Client: A tyrosine on one of the target's helices lies beneath a cluster of side chains from my minibinder. The target is Cmr5, a CRISPR type III-B/RAMP module-associated protein from Ignisphaera aggregans.

Target sequence: MSEVVKEAAECIELVANLSSTGEKGGDKVASGFRARARSIPSTLFTNGFTYTATLLAARGSRRLAELGFRNSCRSIVDEVVNVMRRGGADAEELSYGLYEAILIYLLRSVGAVRATNFRDLITESIGNTVLDLRASQVAEWIKRFAEAYIEK

Starting binder: DKAEELRRLIRQFIKVAEEFFEVAEEEKQNGPSEESEEELQELEQELAELSRAIRQLARELEAEEQQ

A model of the two together, with the target as the first chain:
Amino acid sequence: MSEVVKEAAECIELVANLSSTGEKGGDKVASGFRARARSIPSTLFTNGFTYTATLLAARGSRRLAELGFRNSCRSIVDEVVNVMRRGGADAEELSYGLYEAILIYLLRSVGAVRATNFRDLITESIGNTVLDLRASQVAEWIKRFAEAYIEK
Amino acid sequence: DKAEELRRLIRQFIKVAEEFFEVAEEEKQNGPSEESEEELQELEQELAELSRAIRQLARELEAEEQQ
């Protein structure tokens, strides 16, 4: 349980480093991630995890969300850099996808999510009020670290 | 009954979510238009309403099972 706070800090540090990598667009992806981190706790409170996961996947991509099921935060961030280099998505799309992948990873880390793909995540999460609470808790830690590590 | 209604709402959520994904992807490929933005907003609102209804009904069923 206490591991999720440490993992969240490590994940968000990697996101913050996008600003300093010299990659074109990295600062915009990091600042967009910070914007998502500040807004998503409210969305979770109002509409629950399933709605929030669906919104993030539509505005980002289901492909990027899928990274959270099988990858470390390092691997997730590396793949976002690869997509950025190929011009496969703009910074806003990447920030939504990055946020969702990290949220999924952290929820799996703490044992709140057992799904291994996006379709199963929707089935597992819909109507699940315990997961709503757990997701809100994790999202608060993401917000705190984003505000601490990532410049507006 | 409530369990059947919950399953129906869940099926509807999934159907609307797939439409939302399709319209979002079309907008990314074609660029935003007045029509696509309106449709996305409508689908987003519908998903939010379905989510709240599903969550409420799930709570009601949970309470009944504790009796």

How do they fit together?

Consultant: Every structure and outcome here is a computed view of the interface, not a laboratory measurement. That tyrosine is the target's Y51, which meets the binder's second helix. The first helix runs along the target's T50, T54, A58 and R62, and both helices reach I126 on a target loop. Each mutant is compared with the reference, the best design so far.

Client: What does I10N do in the binder's first helix?

Consultant: Predicted affinity rises. Asparagine rests against the target's I126, as isoleucine does, but its neighbors adjust: the binder's I14 gains contact with I126 while F13 loses it. A polar residue here may let the helix settle differently against the loop. This mutant becomes the reference.

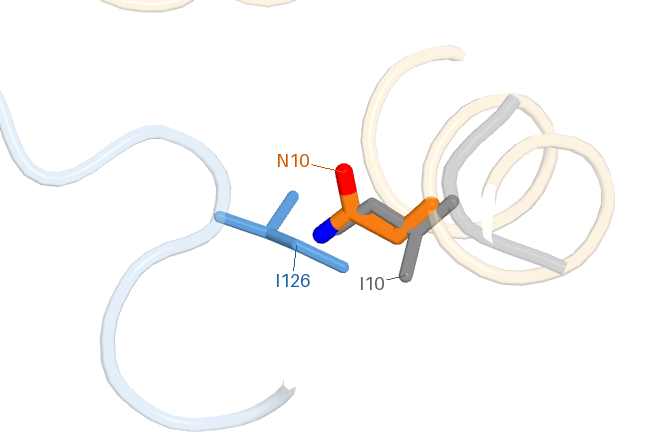
I10N beside the target's I126, with the old side chain gray, the new one orange and target residues blue. The close-ups each come from a single predicted structure, whose polar contacts are dashed; a bond that most other predictions lack is treated as absent in the text.

Client: And E18Q/K28G, further along that helix?

Consultant: It comes out far behind in the prediction, with no reliable bound arrangement. In the reference, E18 forms a salt bridge with the target's R62, while K28 hydrogen-bonds to the target backbone at A58 and G60 and touches E93. Glutamine removes a charge, and glycine removes a side chain and tends to loosen helices. Either could be responsible.

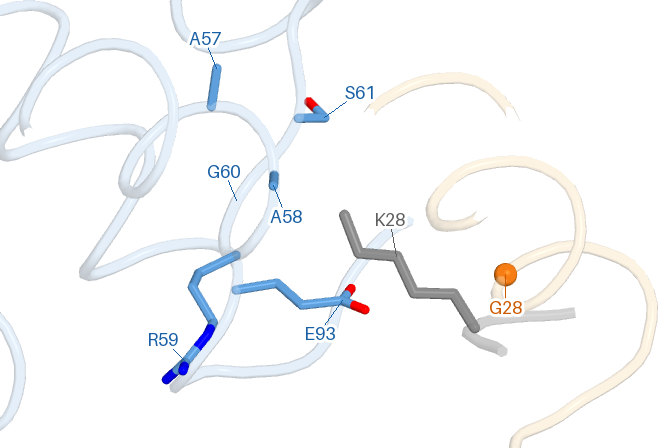
K28G with the target's A58, G60 and E93.

Client: What about F21L/E44Q, one change in each helix?

Consultant: The pair is computed to be favorable and is carried forward. Leucine keeps phenylalanine's contacts with the target's T54, A57 and A58, though not R62 or F118. Q44 gives up glutamate's salt bridge to the target's R59, hydrogen-bonds to Y51 and still lies against Y51 and L55. The binder's F13 also regains I126. A closer fit may outweigh the lost charge pair, but neither change can be credited alone.

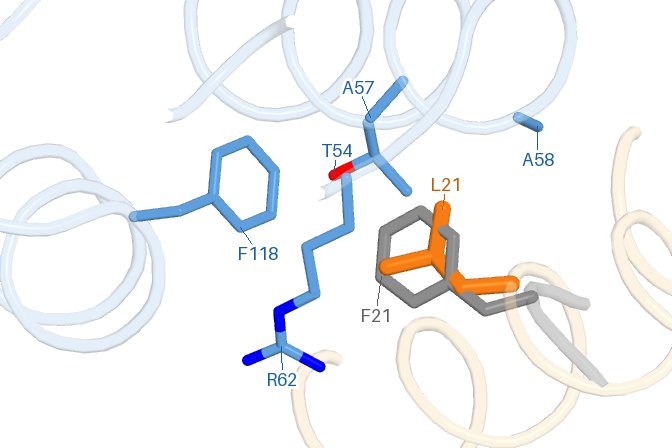
F21L among the target's T54, A57, A58, R62 and F118.

Client: How does F13L/E18L fare in the first helix?

Consultant: Predicted affinity falls sharply. F13 now spans the target's T50, Y51 and I126, and leucine no longer reaches Y51. L18 cannot pair with the target's R62 and touches R119 instead. The binder's L47 picks up the target's T54, but its S51 loses a hydrogen bond to the backbone of the target's N47. Both the missing ring and the missing charge could contribute.

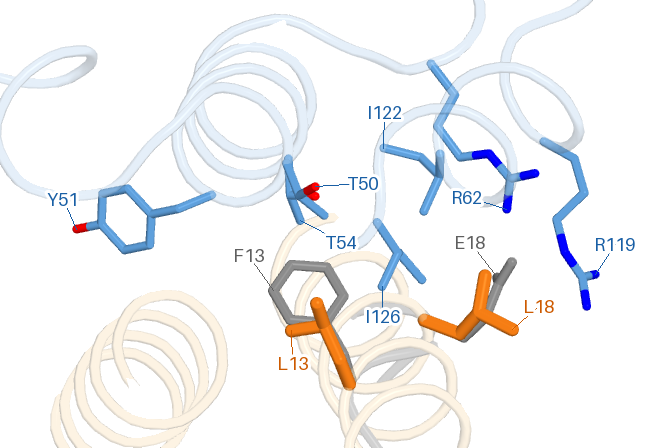
F13L/E18L with the target's T50, Y51, R62, R119 and I126.

Client: What happens with F20W, in the same helix?

Consultant: Tryptophan comes out behind in the prediction. It keeps phenylalanine's contacts with the target's T54, L55 and A58 and adds Y51. The binder's L47 gains the target's T54, but Q44 loses the target's L55. The larger ring may disturb neighboring packing, so touching more of the target need not help.

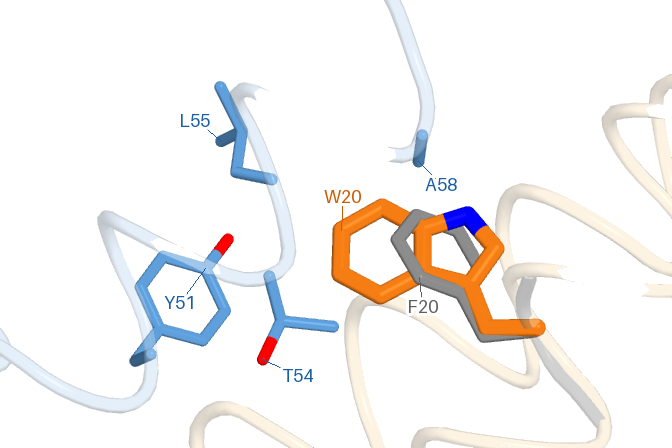
F20W against the target's Y51, T54, L55 and A58.

Client: And A24M/A58T, in the binder's first and second helices?

Consultant: That is computed to be strongly unfavorable. M24 still meets the target's A58. The binder's own A58 sits against the target's G127, whereas threonine only grazes G127 and T129. The binder's F20 and L21 both lose the target's T54, suggesting that added bulk at one or both positions props the surfaces apart.

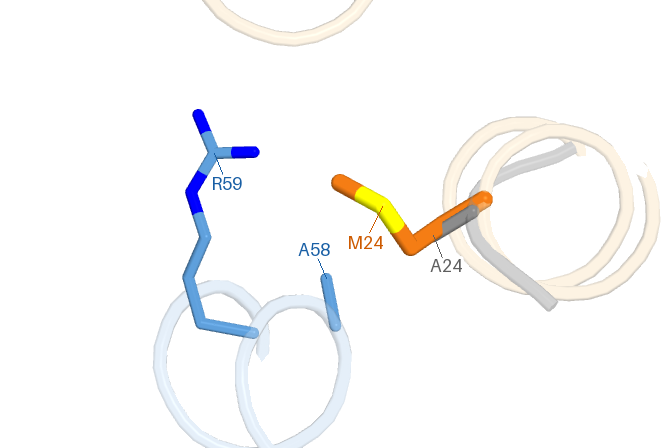
A24M near the target's A58 and R59.

Client: What about A48I/R55E, both in the second helix?

Consultant: Predicted affinity falls steeply, and no dependable complex emerges. The binder's A48 normally lies against the target's Y51. Its R55 hydrogen-bonds to the backbone of the target's T46, lies along N47 and G48, and forms a salt bridge with D132. Isoleucine could crowd the tyrosine and glutamate could repel D132, but this mutant cannot separate those effects.

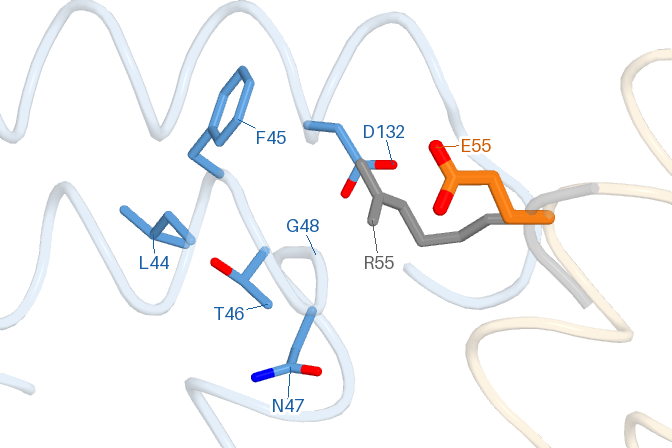
R55E with the target's T46, N47, G48 and D132.

Client: Returning to the first helix, what does N10L do?

Consultant: It is computed to be unfavorable. Leucine still touches the target's I126, but the binder's I14 no longer does. That contact is also absent with the original isoleucine, so asparagine may leave I14 better placed than either hydrophobic residue does.

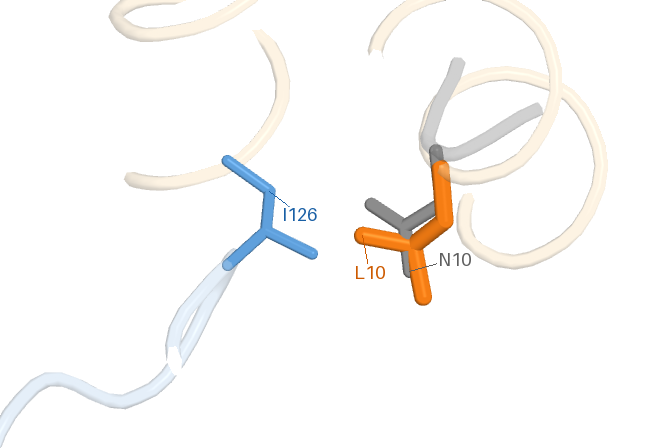
N10L beside the target's I126.

Client: And R55E/E62P in the second helix?

Consultant: This mutant lands far behind in the prediction. E55 puts a negative charge near the target's D132 in place of arginine's salt bridge and backbone hydrogen bond. Proline loses the hydrogen bond from the binder's E62 to the target's T129 and may distort the helix. The binder's I14 also leaves I126. Repulsion fits both R55E mutants, though each carries another change.

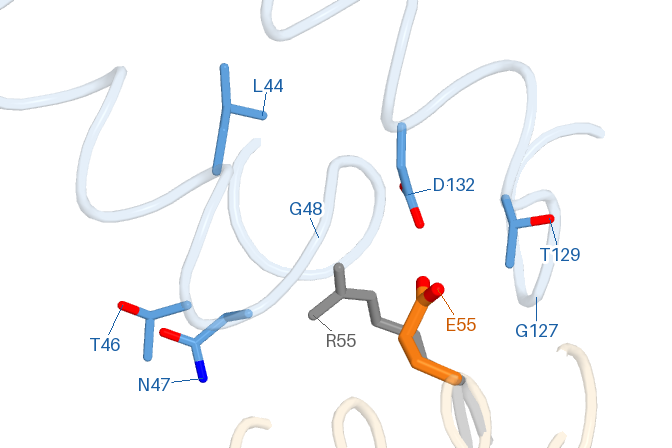
R55E near the target's T46, N47, G48 and D132.

Client: How about R7E/E22N, in the first helix?

Consultant: Predicted affinity rises, making this the new reference. Neither original residue has a lasting target contact, and E7 has none either. N22, however, hydrogen-bonds to the target's R62. The binder's E25 gains a salt bridge to that arginine, and L21 reaches the target's F118. A better polar network around R62 is a plausible reason, although an indirect contribution from R7E remains possible.

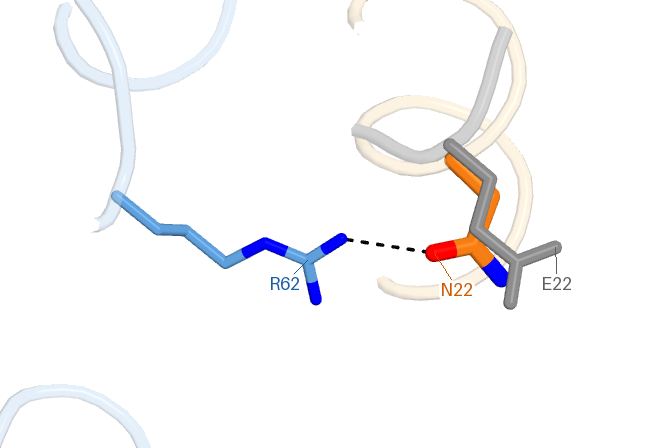
E22N beside the target's R62.

Client: What does F13S/I54V do, with a change in each helix?

Consultant: It comes out behind in the prediction. Both smaller side chains still touch the target's I126, but serine lacks phenylalanine's contacts with T50 and Y51. Although the binder's L47 gains the target's T54, E18 loses its salt bridge to the target's R62 and K28 no longer rests on the target's E93. Underfilling this patch may shift the whole first helix.

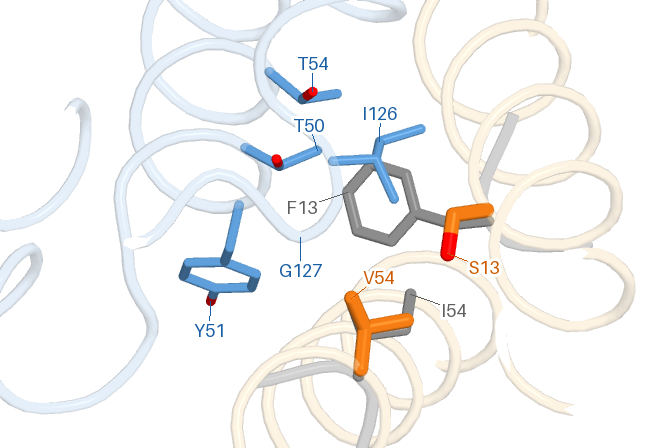
F13S/I54V with the target's T50, Y51 and I126.

Client: And E62Q, late in the binder's second helix?

Consultant: Predicted affinity is essentially unchanged, so the reference stays. Glutamine hydrogen-bonds to the target's T129, as glutamate does. The negative charge appears dispensable here.

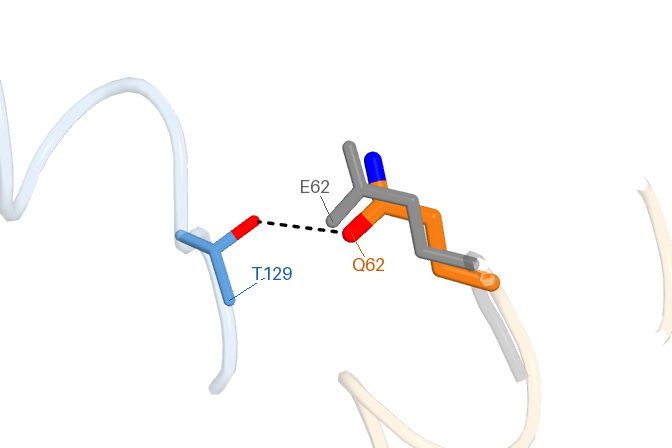
E62Q beside the target's T129.

Client: What about F13Y in the first helix?

Consultant: It comes out about level in the prediction and is not adopted. Tyrosine keeps phenylalanine's packing with the target's T50 and I126, and reaches I122. It also hydrogen-bonds to T54 and the backbone of T50 and Y51, while the binder's R52 loses its hydrogen bond to the target's N47. That loss, or the cost of taking a hydroxyl out of water, may cancel the gains.

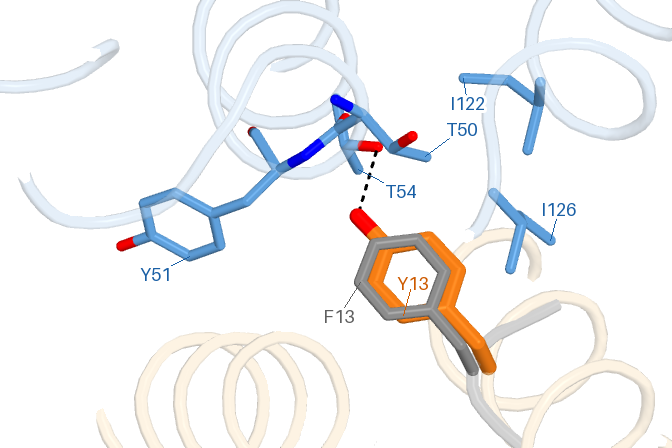
F13Y among the target's T50, Y51, T54, I122 and I126.

Client: And L21E/A24Q, also in that helix?

Consultant: The pair is computed to be highly unfavorable, leaving no trustworthy binding arrangement. In the reference, L21 nestles among the target's T54, A57, A58, R62 and F118, and A24 sits against the target's A58. This largely nonpolar patch probably suits neither a buried charge nor a longer polar side chain, though their separate costs are unknown.

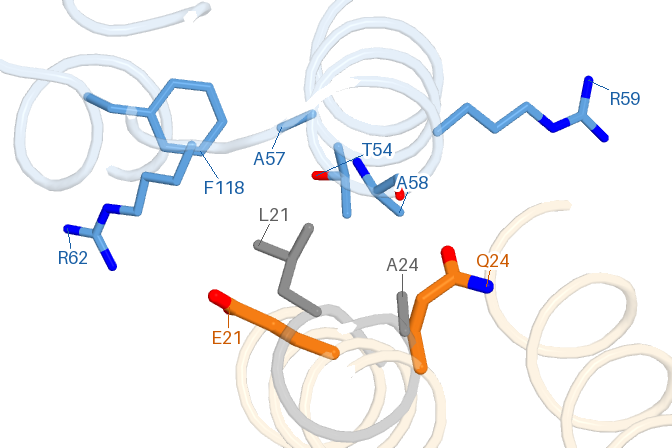
L21E/A24Q with the target's T54, A57, A58, R62 and F118.

Client: How does A17L/A58K fare, across the binder's two helices?

Consultant: Predicted affinity falls a long way. A17 only brushes the target's T54, while leucine presses against T54 and I122. K58 replaces alanine's packing on the target's G127 with a hydrogen bond to its backbone. Meanwhile, the binder's F13, E25 and R52 lose their links to the target's Y51, R62 and N47, respectively. The larger residues may gain local contacts at the expense of the overall fit.

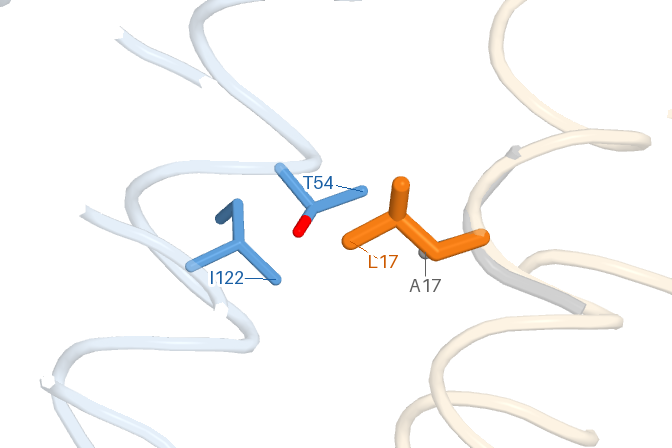
A17L near the target's T54 and I122.

Client: What about F13W/I14L in the first helix?

Consultant: That is computed to be unfavorable. Tryptophan keeps the target's T50 and I126 and adds T54 and I122, but loses Y51. L14 touches I126 as isoleucine does. The binder's L21 loses the target's F118, and its S51 loses the hydrogen bond to the target's N47. The bigger ring may displace the binder, though I14L could contribute too.

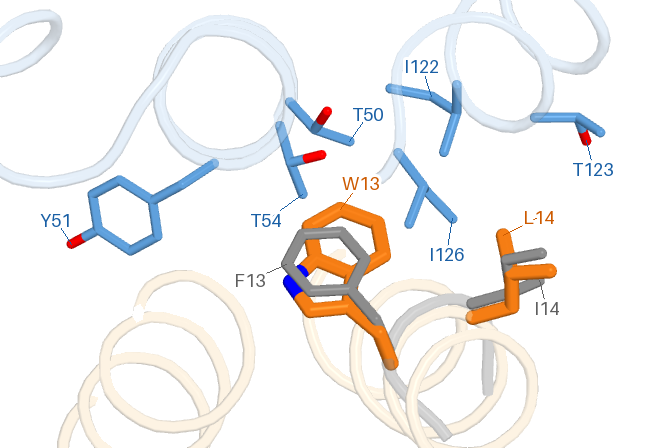
F13W/I14L with the target's T50, Y51, T54, I122 and I126.

Client: Which design is best overall?

Consultant: The one carrying R7E/I10N/F21L/E22N/E44Q. It comes out far ahead of the start in the prediction, with a confidently modelled interface.

Final binder: DKAEELERLNRQFIKVAEEFLNVAEEEKQNGPSEESEEELQELQQELAELSRAIRQLARELEAEEQQ

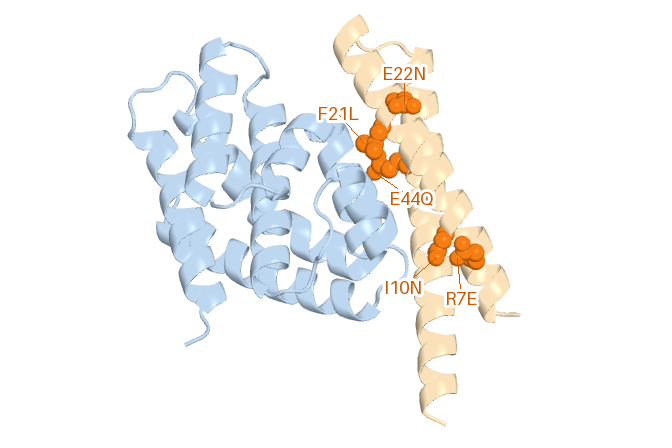
The final complex, with the target pale blue, the binder pale orange and side chains that differ from the start as orange spheres.

Client: What does this target want from a binder?

Consultant: The predictions favor a closely fitted nonpolar center with polar partners around it. On the binder, that means phenylalanine or tyrosine at 13, phenylalanine over tryptophan at 20, and a hydrophobic residue such as leucine at 21, together covering the target's surface from T50 to A58. The binder's Q44, L47 and A48 surround the target's Y51, while N10, I14 and I54 meet the target's I126, with asparagine preferred over isoleucine or leucine at 10.

At the edges, the favored design offers E18, N22 and E25 to the target's R62, K28 to the target's E93 and nearby backbone, and R55 to the target's D132. The binder's S51 and R52 hydrogen-bond to the target's N47, and either glutamate or glutamine at 62 serves the target's T129.

On the evidence of paired changes, the predictions favor keeping binder positions 17, 24, 48 and 58 small. They also point away from shrinking or greatly enlarging residue 13, burying a charge at 21, stripping the charges from 18 and 28, putting proline at 62, or facing the target's D132 with another acid.